Tuning a minibinder against UPF0201 protein A3K60_05260

Our target was the archaeal UPF0201 protein A3K60_05260.

Target sequence: MLIVRLSARCYPTESKDKVEKAIRSIFPNVKFEGDDPIHGTSSSIEMFSELLKRQRIRNAARAVLRRGTINRTTVFKLNKQVAAVGKISFSQESHALGDIEVAFESDDIDALIESVAPDTRRIDAS

Starting binder: SEEEEDDDEDEEKLQRMYKRAIKRFIKRMRKITGGSGKSEEELLKSANDERWEYIVKMIREKQEEEEEQ

In silico complex, binder last:
């Protein structure tokens, strides 16, 4: 079972609709609660996985997801403004403007990571 | 080969574009406000919606230029 949990600040001069739209570009089925922070839940990572492939960043994503893993959960951060253009960029530093905080919880977190961010340096078919 | 290896170049390029857009936005805001007294953090927070639209526009325009080449 997979649970996606999201959190993002919506500062007083930010548009909630723009923040939500940015998150939906990566997690289109998310259900939101709250105003600041905006909380979200989803059971799907299909678009997240597709964007990693399109952007050719599965190796970077693998490192980030592994680094953020504790038990059955992996936690990482995404750039909020880059998400608005429909792209994934992993935040390496906290910004004053805030990030999208993401947690994936899975019964088998290793299998989840292998499914979305396989090591692309290995060739399985010939 | 049937598969291409990811090289993460797009992630590095995207981070660079974001950092450049932030720097350009700060320079613009300093001109508008007369330049003195505020930190970068204060400037960024004081114009969140304008900053959002500016950064998104800059990244989209740069990506469109690269796709045309």
């Amino acid at each position: 079972m997979l649970i996606v949990r999201l959190s993002a600040r919506c500062y007083p001069t930010e548009s909630k609709d723009k923040v939500e739209k940015a998150i939906r570009s990566i997690f289109p089925n998310v259900k939101f609660e709250g105003d600041d922070p905006i909380h979200g839940t989803s059971s799907s990572i299909e678009m997240f996985s597709e964007l990693l492939k399109r952007q050719r960043i599965r190796n970077a994503a693998r490192a980030v997801l592994r680094r953020g893993t504790i038990n059955r959960t992996t936690v990482f951060k995404l750039n909020k403004q880059v998400a608005a253009v429909g792209k994934i960029s992993f935040s390496q530093e906290s910004h004053a403007l805030g990030d999208i905080e993401v947690a994936f919880e899975s019964d088998d977190i290793d299998a989840l990571i292998e499914s979305v961010a396989p090591d692309t340096r290995r060739i399985d078919a010939s | 080969s049937e598969e291409e290896e990811d090289d993460d170049e797009d992630e590095e390029k995207l981070q660079r574009m974001y950092k450049r857009a932030i720097k350009r936005f700060i320079k613009r805001m300093r001109k508008i406000t007369g330049g003195s007294g505020k930190s970068e953090e204060e400037l960024l927070k004081s114009a969140n919606d304008e900053r959002w639209e500016y950064i998104v526009k800059m990244i989209r325009e740069k990506q469109e230029e690269e796709e045309e080449q």

Every structure and binding outcome here was predicted by computation, and none was measured.

The first mutant changed D to W at binder position 8, where a loop aspartate had hydrogen-bonded to the backbone of target A60. It ranked far lower than the starting design, our initial baseline, and the model could not place it reliably. Tryptophan probably lost that bond and crowded the loop.

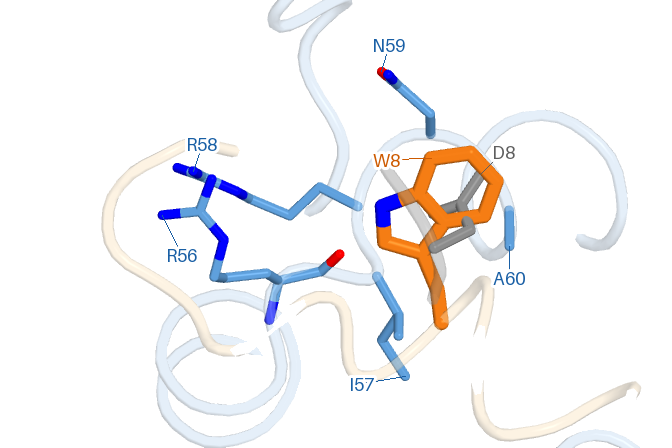
D to W at position 8, overlaid on the earlier pose near target R56 to A60, with the old side chain gray, the new orange and target residues blue. Throughout, dashed lines are the polar contacts of just the one model drawn; the text goes by what most predictions agree on, which may be fewer bonds.

Next came D to E at position 10, in the first helix, and K to R at position 45, in the second. The aspartate had grazed target Q55, and the lysine had rested against target A96. The pair ranked higher and became the baseline. Binder E10 made only light contact, while R45 stayed against target A96, and the backbones of binder R45 and A47 bonded to target T13, replacing a bond from binder N48. That anchoring may have helped, though neither substitution was tested alone.

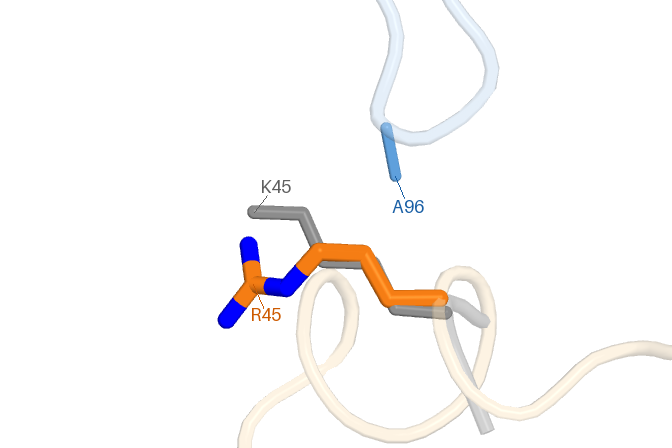
K to R at position 45, beside target A96.

Then came L to P at position 14, whose leucine had nestled against target V82 and S89. By the model, binding became less likely. No dependable pose emerged, plausibly because proline disrupted the first helix.

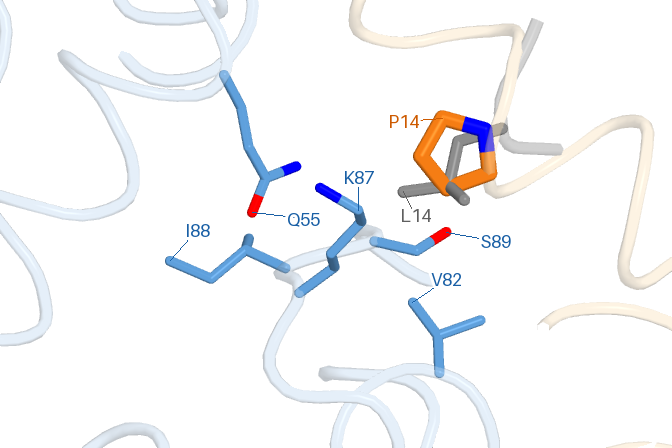
L to P at position 14, near target V82, K87 and S89.

E to A at position 11 removed a glutamate bonded to the backbone of target F90. The ranking hardly moved, and the baseline stayed. Alanine settled against target I57, perhaps offsetting the lost bond.

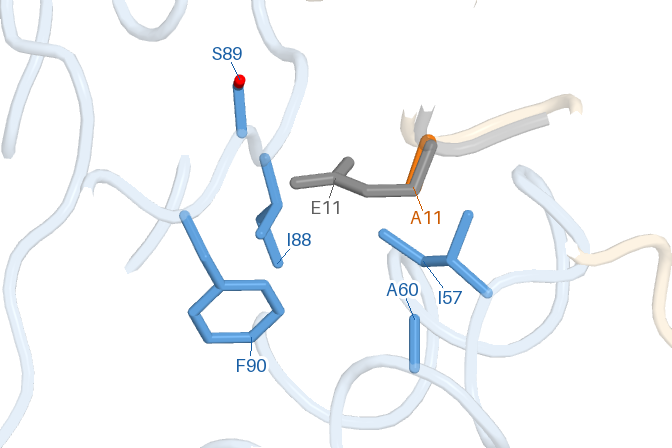
E to A at position 11, near target I57 and F90.

R to M at position 45 replaced the arginine that touched target A96 and bonded through its backbone to target T13. This mutant ranked about level and was not kept. Methionine met target Y11 and A96, so nonpolar contact may have compensated for losing the T13 bond.

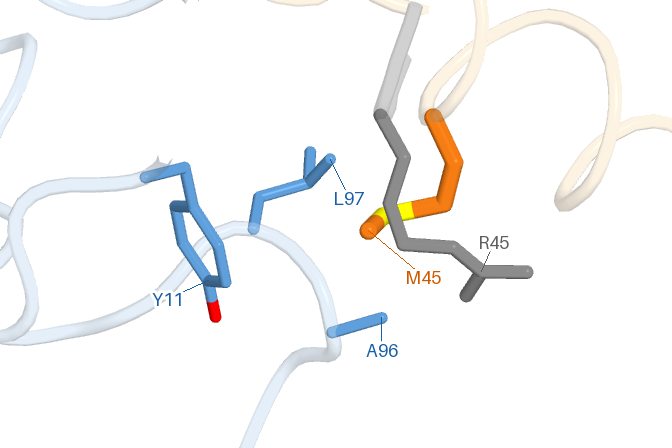
R to M at position 45, with target Y11, A96 and L97.

The next mutant combined E to F at position 10 with E to L at position 11. The former glutamate had skimmed target Q55 to I57, and the latter had bonded to target F90. It ranked far lower, with no trustworthy pose. Since alanine was tolerated at 11, the lost bond seemed an insufficient explanation; bulky hydrophobic groups may have suited this partly polar edge poorly.

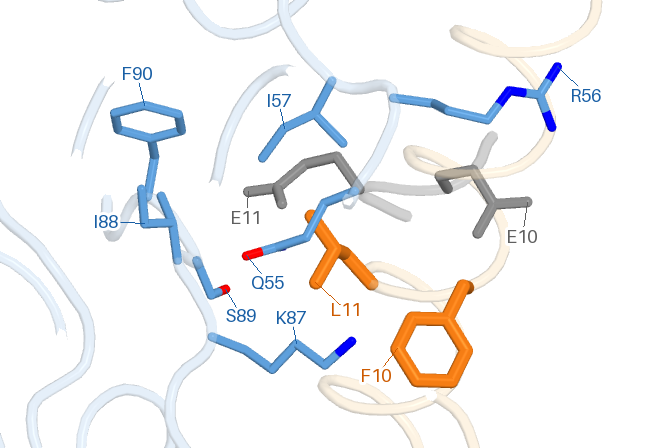
E to F at position 10 and E to L at position 11, overlaid on the earlier pose near target Q55, I57 and F90.

D to L at position 6 arrived with Q to K at position 15. The aspartate had formed a salt bridge with target R58 and bonded to the target backbone at I57 and R58, while the glutamine had bonded to it at F90. Predicted binding became far less likely, and the placement was uncertain. Neither new side chain can accept hydrogen bonds, so either could have been responsible.

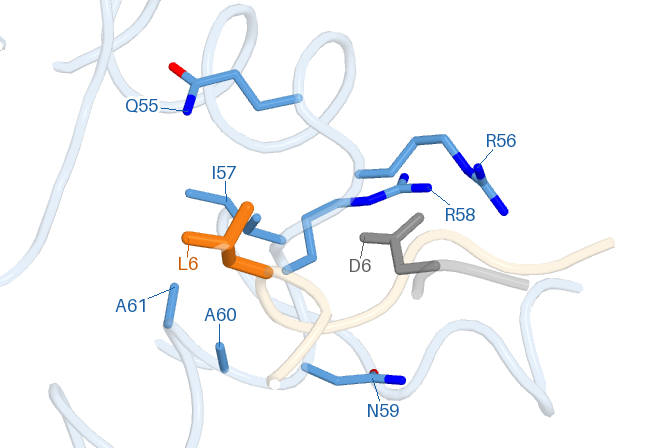
D to L at position 6, overlaid on the earlier pose near target I57 and R58.

Another pair was E to Q at position 5 and W to K at position 52. The loop glutamate had contacted target R56 and R121, and the tryptophan, in the third helix, had lain among target K18, V19, K80, Q81 and A84. This ranked far lower and gave no reliable complex. Putting a positive charge between target lysines, in place of a broad ring, was the likelier cause.

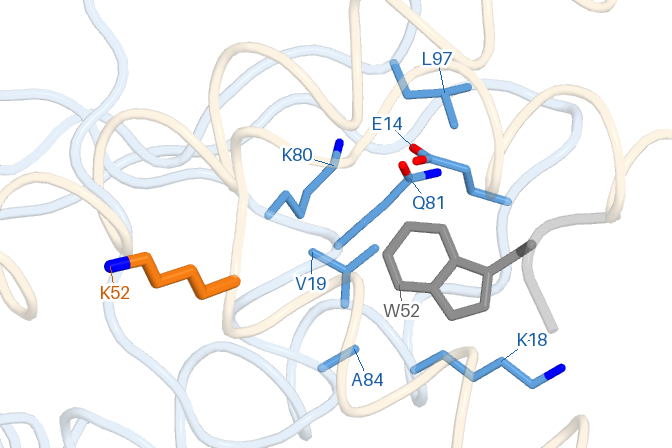
W to K at position 52, overlaid on the earlier pose near target K18, K80 and Q81.

R to F at position 51 changed a third-helix residue that had no lasting target contact. The mutant ranked higher and took over as the baseline. Phenylalanine lay against target Q81 and L97, probably covering surface that the flexible, charged arginine had left unused.

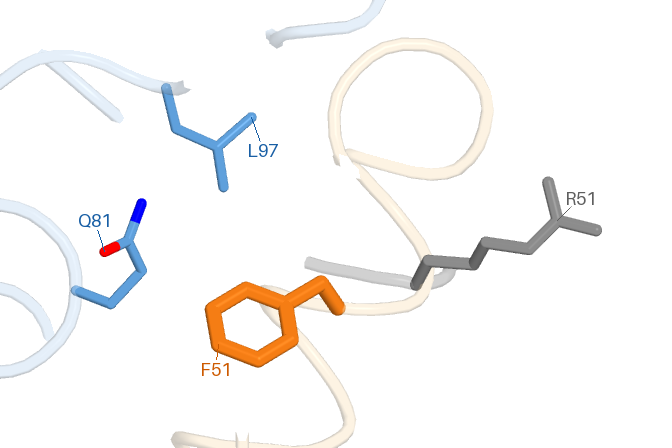
R to F at position 51, with target Q81 and L97.

Q to N at position 15 was then paired with I to S at position 55. The glutamine had bonded to target S89 and F90, and the isoleucine had leaned on target Q81. The ranking fell steeply, and the model found no convincing arrangement. Both side chains were shorter and may have failed to reach their partners.

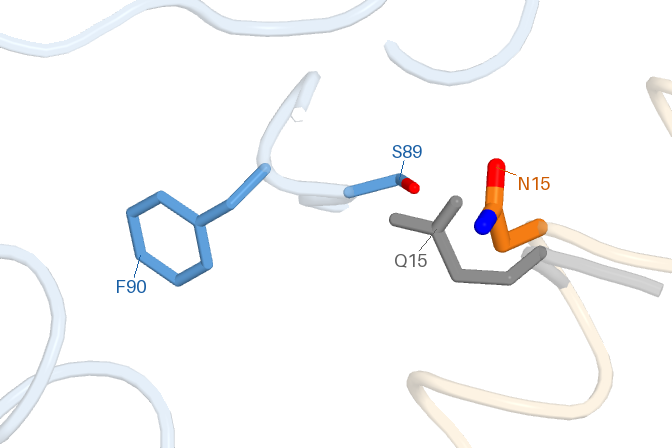
Q to N at position 15, with target S89 and F90.

S to M at position 46 altered a second-helix serine that just brushed target T13. Predicted binding was about as likely as before, so serine stayed. Methionine also only brushed T13, suggesting a peripheral position.

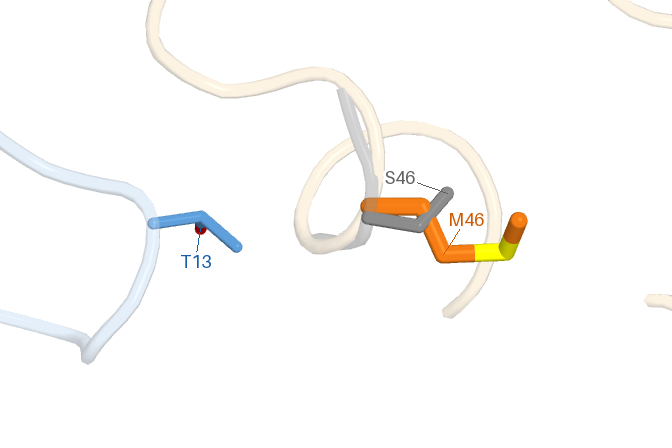
S to M at position 46, beside target T13.

W to L at position 52 came with R to P at position 60. The tryptophan had filled its broad site and hydrogen-bonded to target E14, while the arginine had scarcely reached target A84 and V85. Together they ranked lower. Leucine retained target K18, Q81 and A84 but lost the rest, and proline grazed target K87. An underfilled site, a distorted third helix, or both could explain the drop.

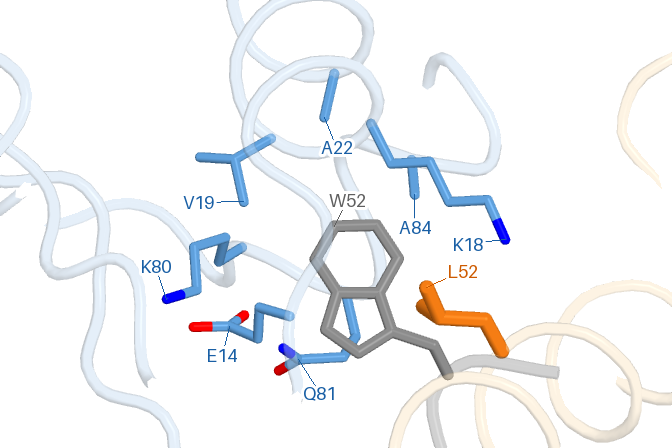
W to L at position 52, with target E14, K18, Q81 and A84.

E to D at position 5 shortened a residue that lay against target R121 and bonded through its backbone to target R56. The ranking was essentially unchanged, and the baseline stood. Aspartate kept the backbone bond and traded the R121 contact for a bond to target T120, apparently an even exchange.

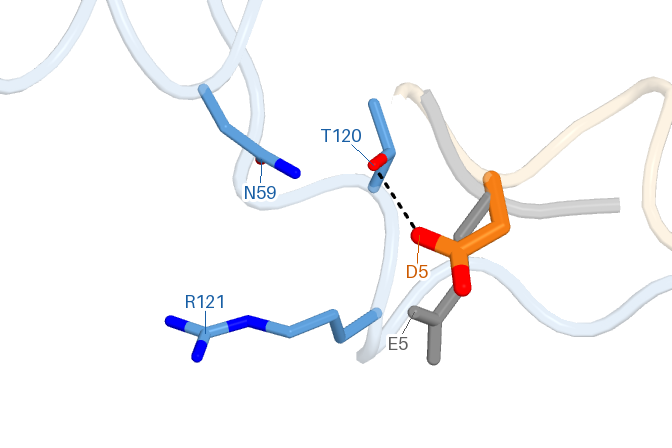
E to D at position 5, near target T120 and R121.

E to P at position 5 and W to S at position 52 then replaced that same glutamate and the tryptophan spanning target K18 to A84's neighborhood. The model judged this mutant less likely to bind. Proline kept the bond to target R56 and touched T120 and R121, but serine hardly reached target Q81. The vacated tryptophan site was the probable cost.

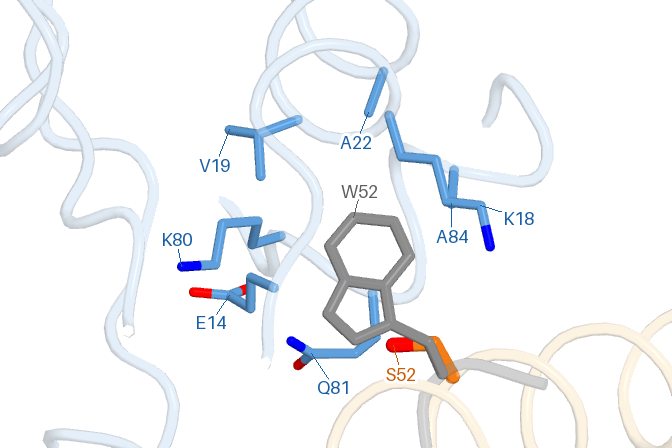
W to S at position 52, with target K18, V19, Q81 and A84.

E to P at position 5, beside target R121, appeared again with V to A at position 56, whose valine had touched target V85. This combination ranked higher, and both were carried forward. Proline again met target R56, T120 and R121, while alanine nearly lost V85. Proline may have stiffened the loop usefully, though its effect was not isolated. The result also strengthened the case against serine in the previous mutant.

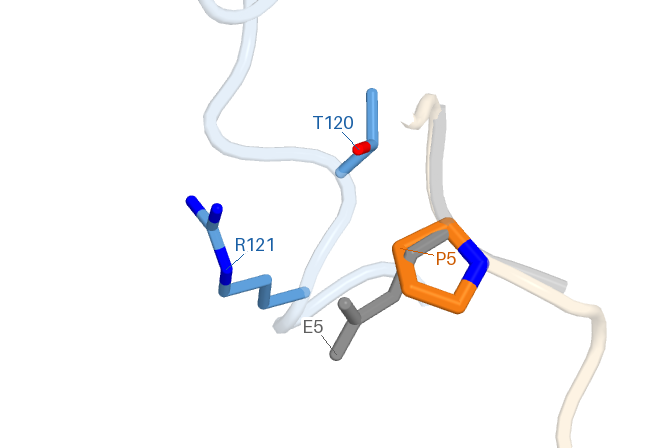
E to P at position 5, with target T120 and R121.

N to G at position 48 changed the loop between the second and third helices, where asparagine had contacted target T13, E14 and L97 and hydrogen-bonded to E14. It ranked far higher and became the baseline. Glycine touched those residues only lightly, but binder D49 gained a backbone-to-backbone bond with target T13 while losing its salt bridge to target K18. Binder L44 and R45 also settled onto target A96. Glycine's small size and flexibility probably allowed a closer backbone fit.

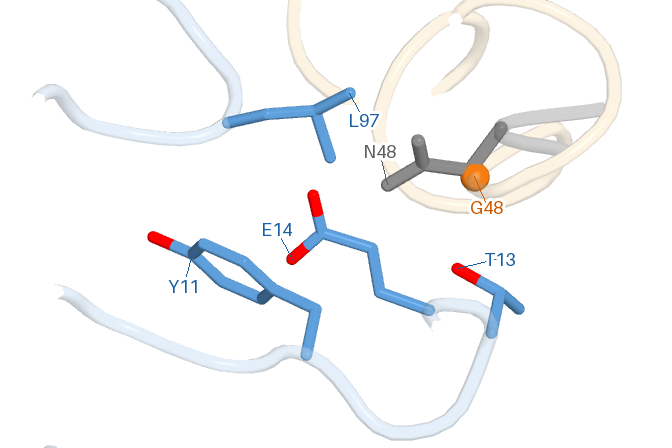
N to G at position 48, near target T13, E14 and L97.

E to Q at position 11 neutralized a glutamate that touched target I57 and bonded to target S89 and F90. It ranked about the same and was not adopted. Glutamine preserved the I57 contact and the F90 backbone bond, suggesting, as alanine had, that charge mattered little here.

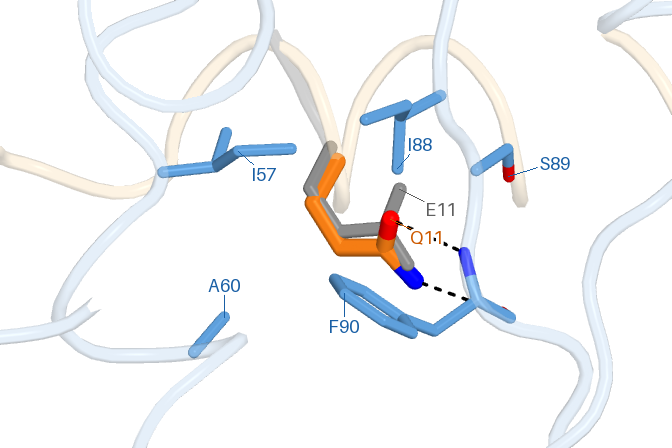
E to Q at position 11, with target I57, S89 and F90.

The best design overall carried P5, E10, R45, G48, F51 and A56, and it ranked far higher than the start, with a confidently predicted interface.

Final binder: SEEEPDDDEEEEKLQRMYKRAIKRFIKRMRKITGGSGKSEEELLRSAGDEFWEYIAKMIREKQEEEEEQ

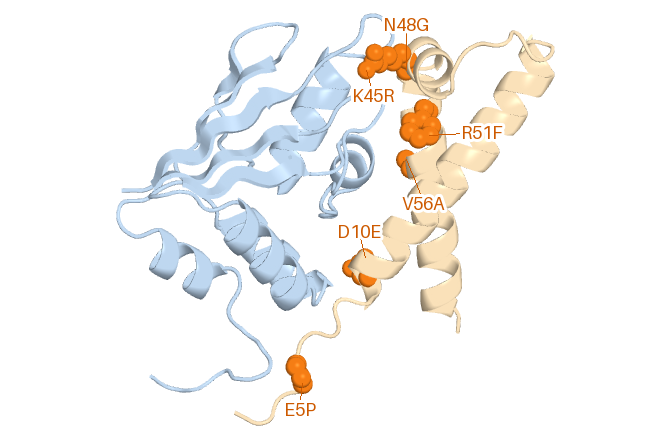
The final complex, with the target pale blue, the binder pale orange and side chains that differ from the start as orange spheres.

So what did this target want? The predictions favored aromatic side chains on the binder's third helix, with W52 in the broad site around target K18, V19, K80 and A84, and F51 against target Q81 and L97. They strongly favored glycine at binder position 48, with the neighboring backbone bonded to target T13. Arginine or methionine at 45 served beside target A96.

They also favored keeping the binder's D8 for hydrogen bonding to the target backbone and L14 for hydrophobic contact. Evidence from paired substitutions, and therefore less certain, supported an acidic D6 by target R58, a long polar Q15 by target F90, a hydrophobic I55 by target Q81, and proline at loop position 5. Binder positions 11 and 46 tolerated the single substitutions tried. By the model, the things to avoid were shrinking or charging position 52, replacing D6 or D8 with hydrophobic residues, adding hydrophobic bulk at 10 and 11 together, and putting proline inside a helix.